# Designing a minibinder against a Streptomyces RNA polymerase

The target is RNA polymerase from an unclassified Streptomyces, possibly just one domain of it.

Target sequence: MTDDCAGQDYGPVAASDVLPFPLEFEALYLKNHGDYRRFAIAVLNDEAAADDAVHRAFIEILRHWPALLGDSNVHQHTWAILRRTVISERLTSYRGNLAELTEDSDVARALCALPSRQFDVMVLRFLCDCCADDIAWYLGITVSTVDYHIRKAKERLAQAMPARIRRSK

Starting binder: RRRRTKLKIFSSALRKIIKFIARTAGRSSSDRKKAILKAVNYIFKPFFSDADNDDDDDDEVWRVIMIILFAL

Predicted structure:
């Protein structure tokens, strides 16, 4: 735990003792860890949260390593995993900030009551101005799933606002 | 057409929020935040009552809702 906070979690524990790491994964880790960490700090503005996000991103990259090696652009896809991980942590921060408004805002309360994926998609789409293709890439889902979540989120928000006659069409 | 109508309604709502903020000048930051949130709730009630199927119109309204909420 504390070792991860020091930014040395690429160290001797995971690479040498527990898993037969592919040499290519270890090389990617050593090459990119510094850039990933710098990006995560810039977005999260919190070194401990950034170190945690980078650690989780590399675990996710390792979990998908065989599929990534079959891909023509490992660099792009591993950065996408890092971006998704860091953006998801930032989304947790947005949810926390919004929770402070729930006693005074029906809209804030309705947003906080959304299922996590629907909250994430609404924030990425409308606050962050991301298109559906980018959201799908960041969250690791399909574009049709993004569109589905937006539609369902809007339906839930309409239902959660003061009781209304639904005129869905 | 409906997108333009909803945008005009939304622009009017935003102007009312700005006038409300001006009237609360001199109150604490916390009191102003609560007052803005109440105004946002009140102004957006008609939008949810008259919602239609046009996703483009809804998108612009949700963008501004998000900007206001997360700016506070």
């Amino acid at each position: 735990m504390t070792d991860d906070c020091a930014g040395q979690d690429y160290g001797p524990v995971a690479a040498s003792d527990v898993l037969p790491f592919p040499l290519e994964f270890e090389a990617l880790y050593l090459k990119n860890h510094g850039d990933y960490r710098r990006f995560a700090i810039a977005v999260l503005n919190d070194e401990a949260a950034a170190d945690d996000a980078v650690h989780r991103a590399f675990i996710e990259i390792l979990r998908h390593w065989p599929a990534l090696l079959g891909d023509s652009n490992v660099h792009q896809h591993t950065w996408a995993i890092l971006r998704r991980t860091v953006i998801s942590e930032r989304l947790t921060s947005y949810r926390g900030n919004l929770a402070e408004l729930t006693e005074d805002s029906d809209v804030a309360r309705a947003l906080c009551a959304l299922p996590s994926r629907q909250f994430d998609v609404m924030v990425l789409r409308f606050l962050c101005d991301c298109c559906a293709d980018d959201i799908a890439w960041y969250l690791g889902i399909t574009v049709s799933t993004v569109d589905y979540h937006i539609r369902k989120a809007k339906e839930r928000l309409a239902q959660a606002m003061p009781a209304r006659i639904r005129r869905s069409k | 057409r409906r997108r333009r109508t909803k945008l005009k309604i939304f622009s009017s709502a935003l102007r009312k929020i700005i006038k409300f903020i001006a009237r609360t000048a001199g109150r604490s930051s916390s009191d102003r935040k609560k007052a803005i949130l109440k105004a946002v709730n009140y102004i957006f009630k008609p939008f949810f009552s008259d919602a239609d199927n046009d996703d483009d119109d809804d998108d612009e309204v949700w963008r501004v809702i998000m900007i206001i909420l997360f700016a506070l």

Every structure and binding outcome here is a computed prediction, and none has been measured.

## The binder's second and third helices

The first trial makes Lys34Ser+Leu37Ile+Ile67Thr in the starting binder. On helix 2, Lys34 rests against target Asp104, and Leu37 against target Leu101, Asp104 and Ser105. Ile67, on helix 3, grazes target Leu127. With these changes in place, predicted binding stays about level, so the starting design remains the current lead. Ser34 loses its contact, while Ile37 and Thr67 keep much the same neighbours, which suggests little is disturbed.

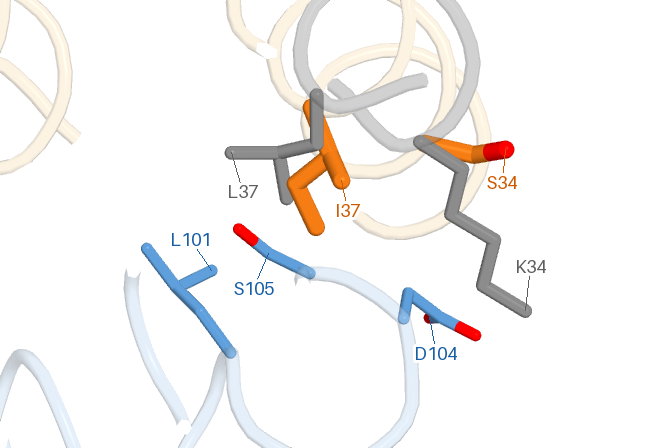
Leu37Ile and Lys34Ser beside target Leu101, Asp104 and Ser105, with old side chains gray, new ones orange and target residues blue. Each close-up shows one of several predicted models, with close polar atoms joined by dashes; the description keeps to bonds found in a majority of the models.

Asp55Asn alters a binder loop residue that only brushes target Lys154. It leaves the modelled hold on the target about as it was and is not kept. Asn55 gains a backbone hydrogen bond to Lys154, apparently worth little at this edge.

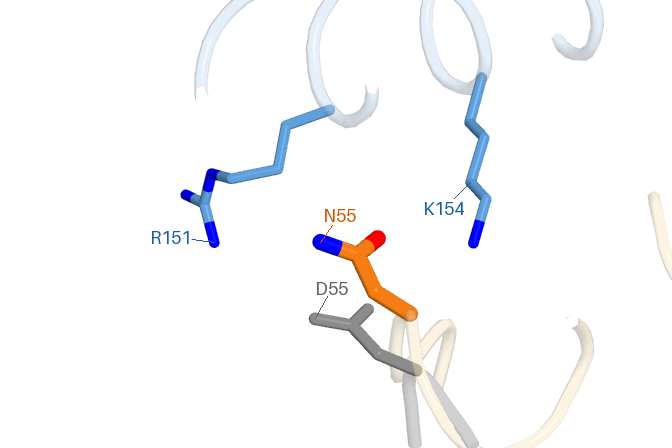
Asp55Asn near target Arg151 and Lys154.

Asp59Pro replaces a helix 3 residue that forms salt bridges with target Arg125 and Lys154 and leans on target Phe126. In silico, it should lower affinity, and it is dropped. No reliable bound arrangement emerges. Proline removes the charge and constrains the backbone, and either could be responsible.

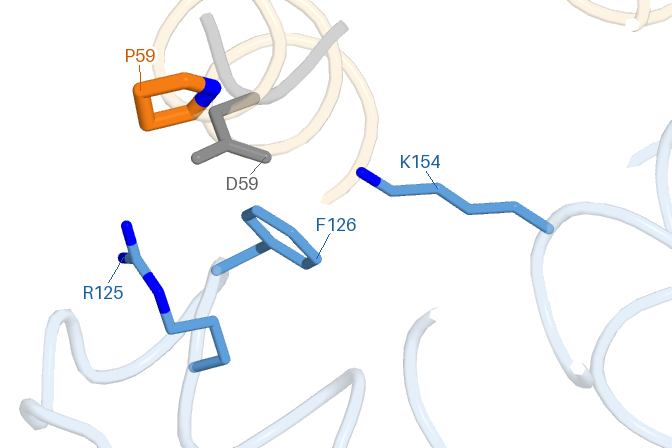
Asp59Pro with target Arg125, Phe126 and Lys154.

Ile43Val shortens a helix 2 residue with no lasting target contact. The target is predicted to be engaged about as well as by the current lead, which stands. Val43 also stays clear of the target, probably explaining the indifference.

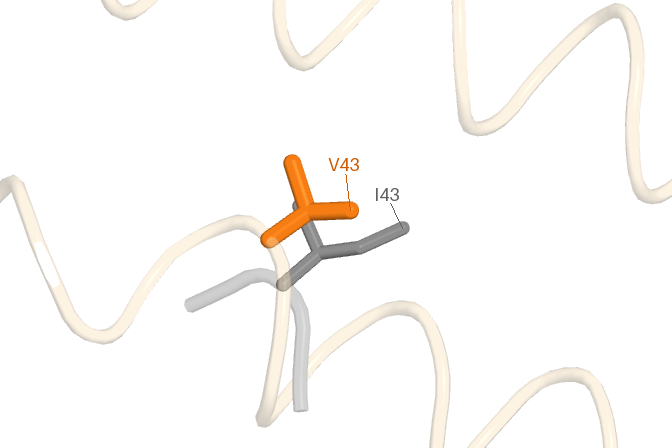
Ile43Val, with no target residue close enough to draw.

Met66His changes a helix 3 residue nestled among target Leu111, Met122, Val123, Phe126 and Leu127. With it in place, predicted binding falls, and methionine stays. The variant cannot be placed with confidence. A rigid, polar ring is probably a poor substitute for a flexible chain in this greasy pocket.

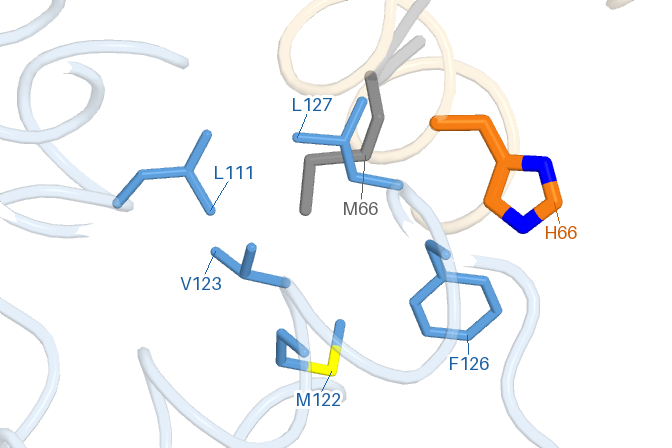
Met66His among target Leu111, Met122, Val123, Phe126 and Leu127.

## Target residues 104 to 107 and the neighbouring hydrophobic surface

Asn41Asp changes a helix 2 residue in only glancing contact with target Asp104 through Val107. It leaves the modelled hold tighter, and the variant becomes the current lead. Asp41 hydrogen-bonds to target Ser105 and to the backbone of Asp106 and Val107. Backbone NH groups at the start of a helix welcome a carboxylate, so this capping likely outweighs repulsion from Asp106.

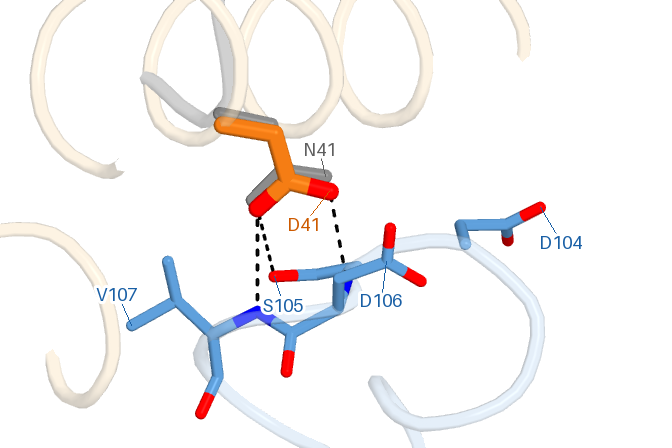
Asn41Asp beside target Asp104, Ser105, Asp106 and Val107.

Leu69Ala trims a helix 3 residue lying against target Leu98 and Leu101. In silico, it should lower affinity sharply, and it is discarded. No trustworthy complex is found. Alanine probably leaves a hydrophobic hollow unfilled.

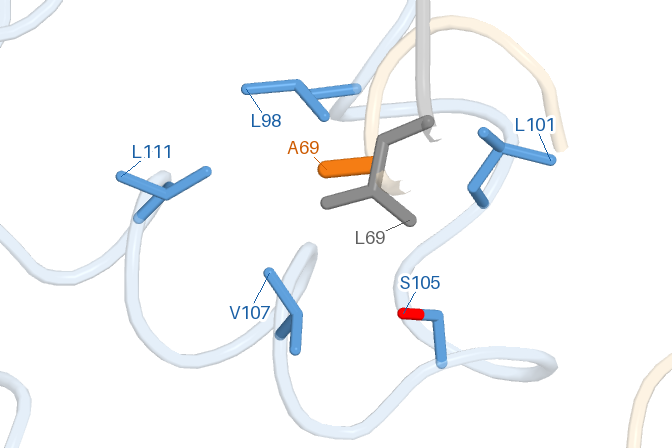
Leu69Ala near target Leu98, Leu101, Val107 and Leu111.

Asp41Glu lengthens the binder side chain that hydrogen-bonds to target Ser105 and the adjacent backbone. The target is predicted to be engaged worse than by the current lead, so aspartate stays. Glu41 keeps those bonds but no longer fits snugly against target Asp106, and binder Trp62 trades target Leu111 for Lys154. The extra length may nudge the binder out of position.

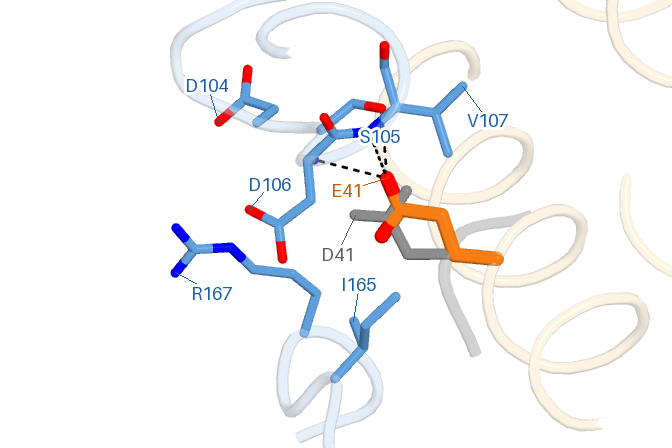
Asp41Glu with target Ser105, Asp106 and Val107.

Leu69Phe returns to the binder leucine beside target Leu98 and Leu101. With it in place, predicted binding rises, and it is carried forward. Phe69 keeps both neighbours and also reaches target Tyr94, Val107, Ala108 and Leu111. Taken with the alanine result, this suggests a roomy pocket that rewards being filled.

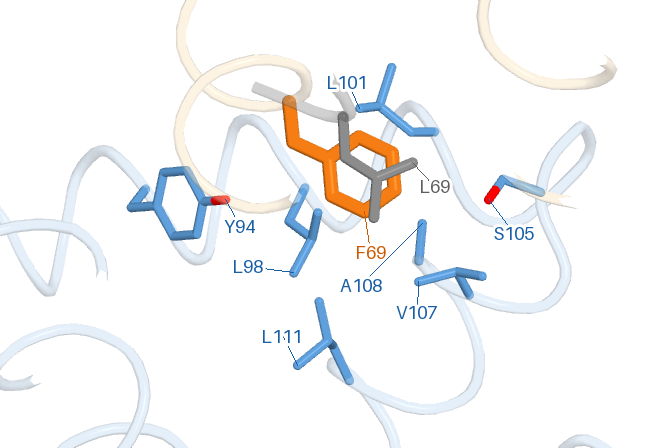
Leu69Phe among target Tyr94, Leu98, Leu101, Val107, Ala108 and Leu111.

## The flanks of the interface

Lys45Leu+Arg63Glu changes both helices. Binder Lys45 forms a salt bridge with target Asp106 and touches Met161. Binder Arg63 pairs with target Asp129, rests on Phe126 and sits near the like-charged Arg125. The changes leave the modelled hold looser and are not kept. Leu45 finds target Val107, Met161, Arg164 and Ile165, but both original salt bridges vanish, and Glu63 puts a negative charge beside Asp129. Charge is a plausible cause, though neither change is tested alone.

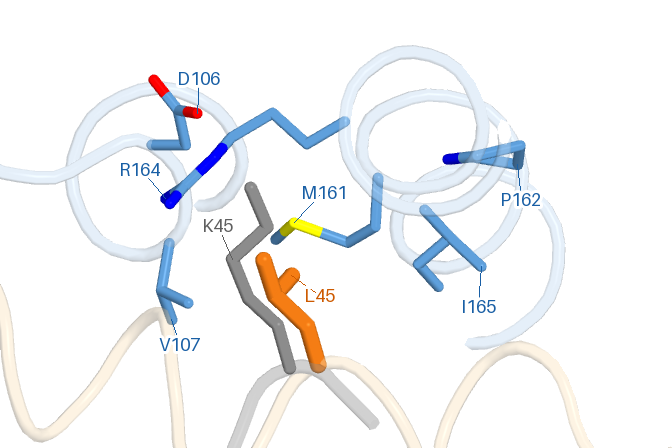
Lys45Leu near target Asp106, Val107, Met161, Arg164 and Ile165.

Leu37Phe enlarges the helix 2 residue against target Leu101, Asp104 and Ser105. In silico, it should lower affinity greatly, and it is set aside. The binder finds no dependable placement. Since isoleucine was tolerated here, the ring may simply be too bulky.

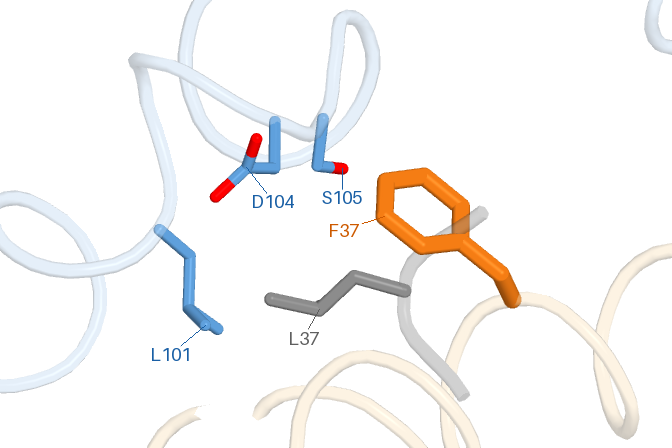
Leu37Phe beside target Leu101, Asp104 and Ser105.

Phe48Leu shrinks a helix 2 residue touching target Ala158 and Met161. The target is predicted to be engaged better than by the current lead, and the variant takes its place. Leu48 keeps only Met161, while binder Lys33 now meets target Leu101. These contacts do not clearly explain the gain.

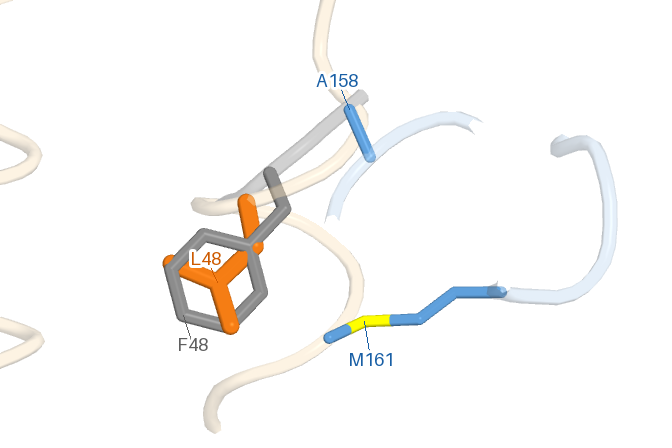
Phe48Leu with target Ala158 and Met161.

## The end of helix 3 and its surroundings

Lys8Glu+Ser29Lys+Ile67Lys changes each binder helix. Lys8 and Ser29 have no stable target contact, and Ile67 just grazes target Leu127. With these changes in place, predicted binding rises, and all are kept. The new residues touch the target no more than the old ones did, although binder Leu48 gains target Val107, and binder Phe70 gains target Asn97 and Leu98. The effect may be indirect and cannot be assigned to any one change.

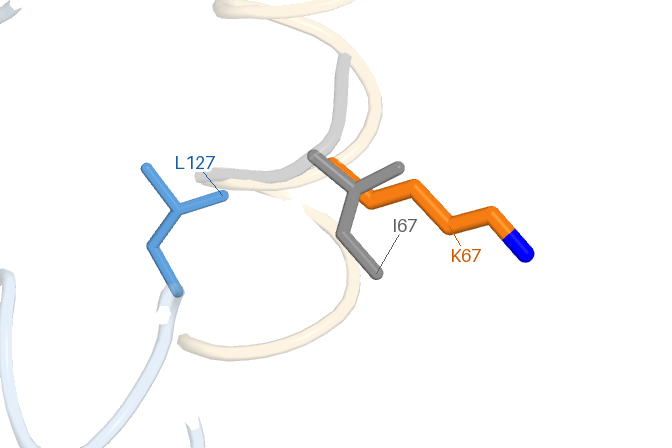
Ile67Lys near target Leu127.

Leu37Ser+Phe70Asp replaces two hydrophobic binder residues. Leu37 lies against target Leu101, Asp104 and Ser105, and Phe70 against target Tyr94, Asn97, Leu98 and Leu127. The pair leaves the modelled hold tighter and gives the new current lead. Asp70 forms a salt bridge with target Arg90 while still touching Tyr94 and Leu127. Ser37 keeps only Asp104, and binder Lys33 pairs with target Glu100. The new charge pairs may help, as may less bulk at position 37, but the contributions cannot be separated.

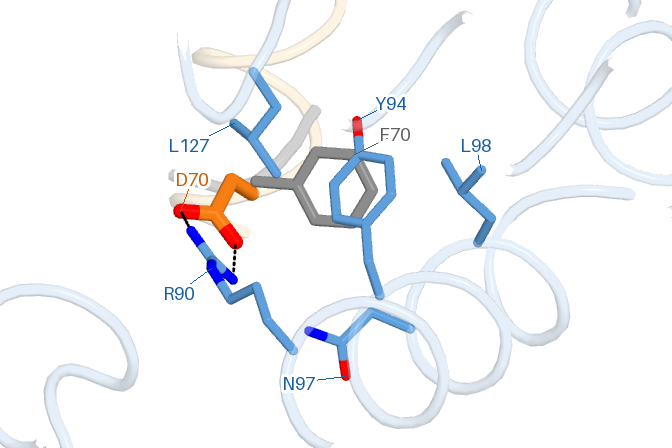
Phe70Asp with target Arg90, Tyr94, Asn97, Leu98 and Leu127.

Arg63Trp+Ile65Ser+Met66Leu alters the middle of helix 3. Arg63 pairs with target Asp129 and rests on Phe126, Ile65 touches target Val107, and Met66 fills its hydrophobic pocket while making a backbone hydrogen bond to target Tyr94. In silico, the set should lower affinity steeply, and it is dropped. No convincing complex results. A lost salt bridge, lost hydrophobic contact or leucine's branched shape could each contribute.

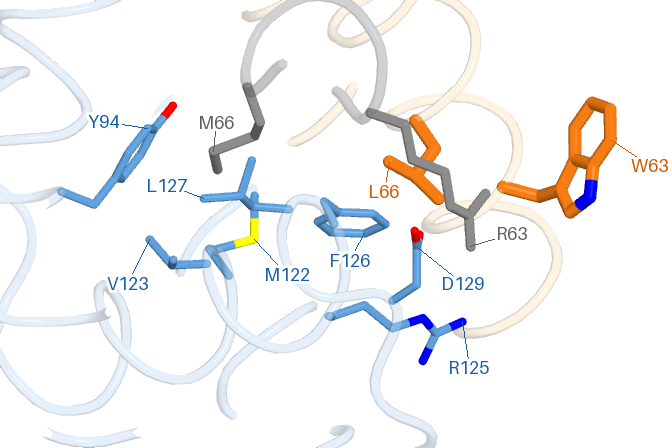
Met66Leu and Arg63Trp laid onto the earlier design's pose, near target Tyr94, Met122, Phe126, Leu127 and Asp129.

## The interface as a whole

The best design carries Lys8Glu+Ser29Lys+Leu37Ser+Asn41Asp+Phe48Leu+Ile67Lys+Leu69Phe+Phe70Asp. It is predicted to bind far better than the starting design, with a confidently modelled interface.

Final binder: RRRRTKLEIFSSALRKIIKFIARTAGRSKSDRKKAISKAVDYIFKPFLSDADNDDDDDDEVWRVIMKIFDAL

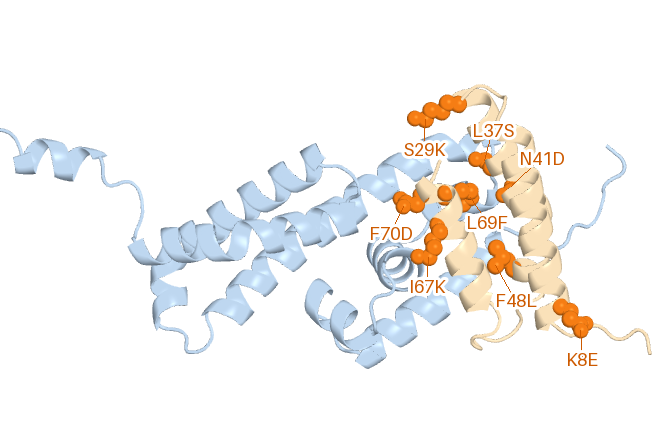
The final complex, with the target pale blue, the binder pale orange and side chains that differ from the start as orange spheres.

The predictions favor a hydrophobic core on binder helix 3. Phe69 fills the pocket around target Leu98, Leu101 and Val107, and Met66 sits among target Met122, Val123 and Leu127. Binder Trp62, never varied, covers target Leu111, Phe126 and Leu157. On helix 2, they favor a short carboxylate at position 41 against the backbone of target Asp106 and Val107, and leucine over phenylalanine at 48.

Around that core, the favored design matches charges: binder Asp59 with target Lys154, binder Lys45 with target Asp106, binder Arg63 and Lys67 with target Asp129, and binder Asp70 with target Arg90. Most of these pairings are not tested in isolation. The predictions argue against alanine at binder position 69, histidine at 66, proline at 59, glutamate at 41 and a bulky ring at 37.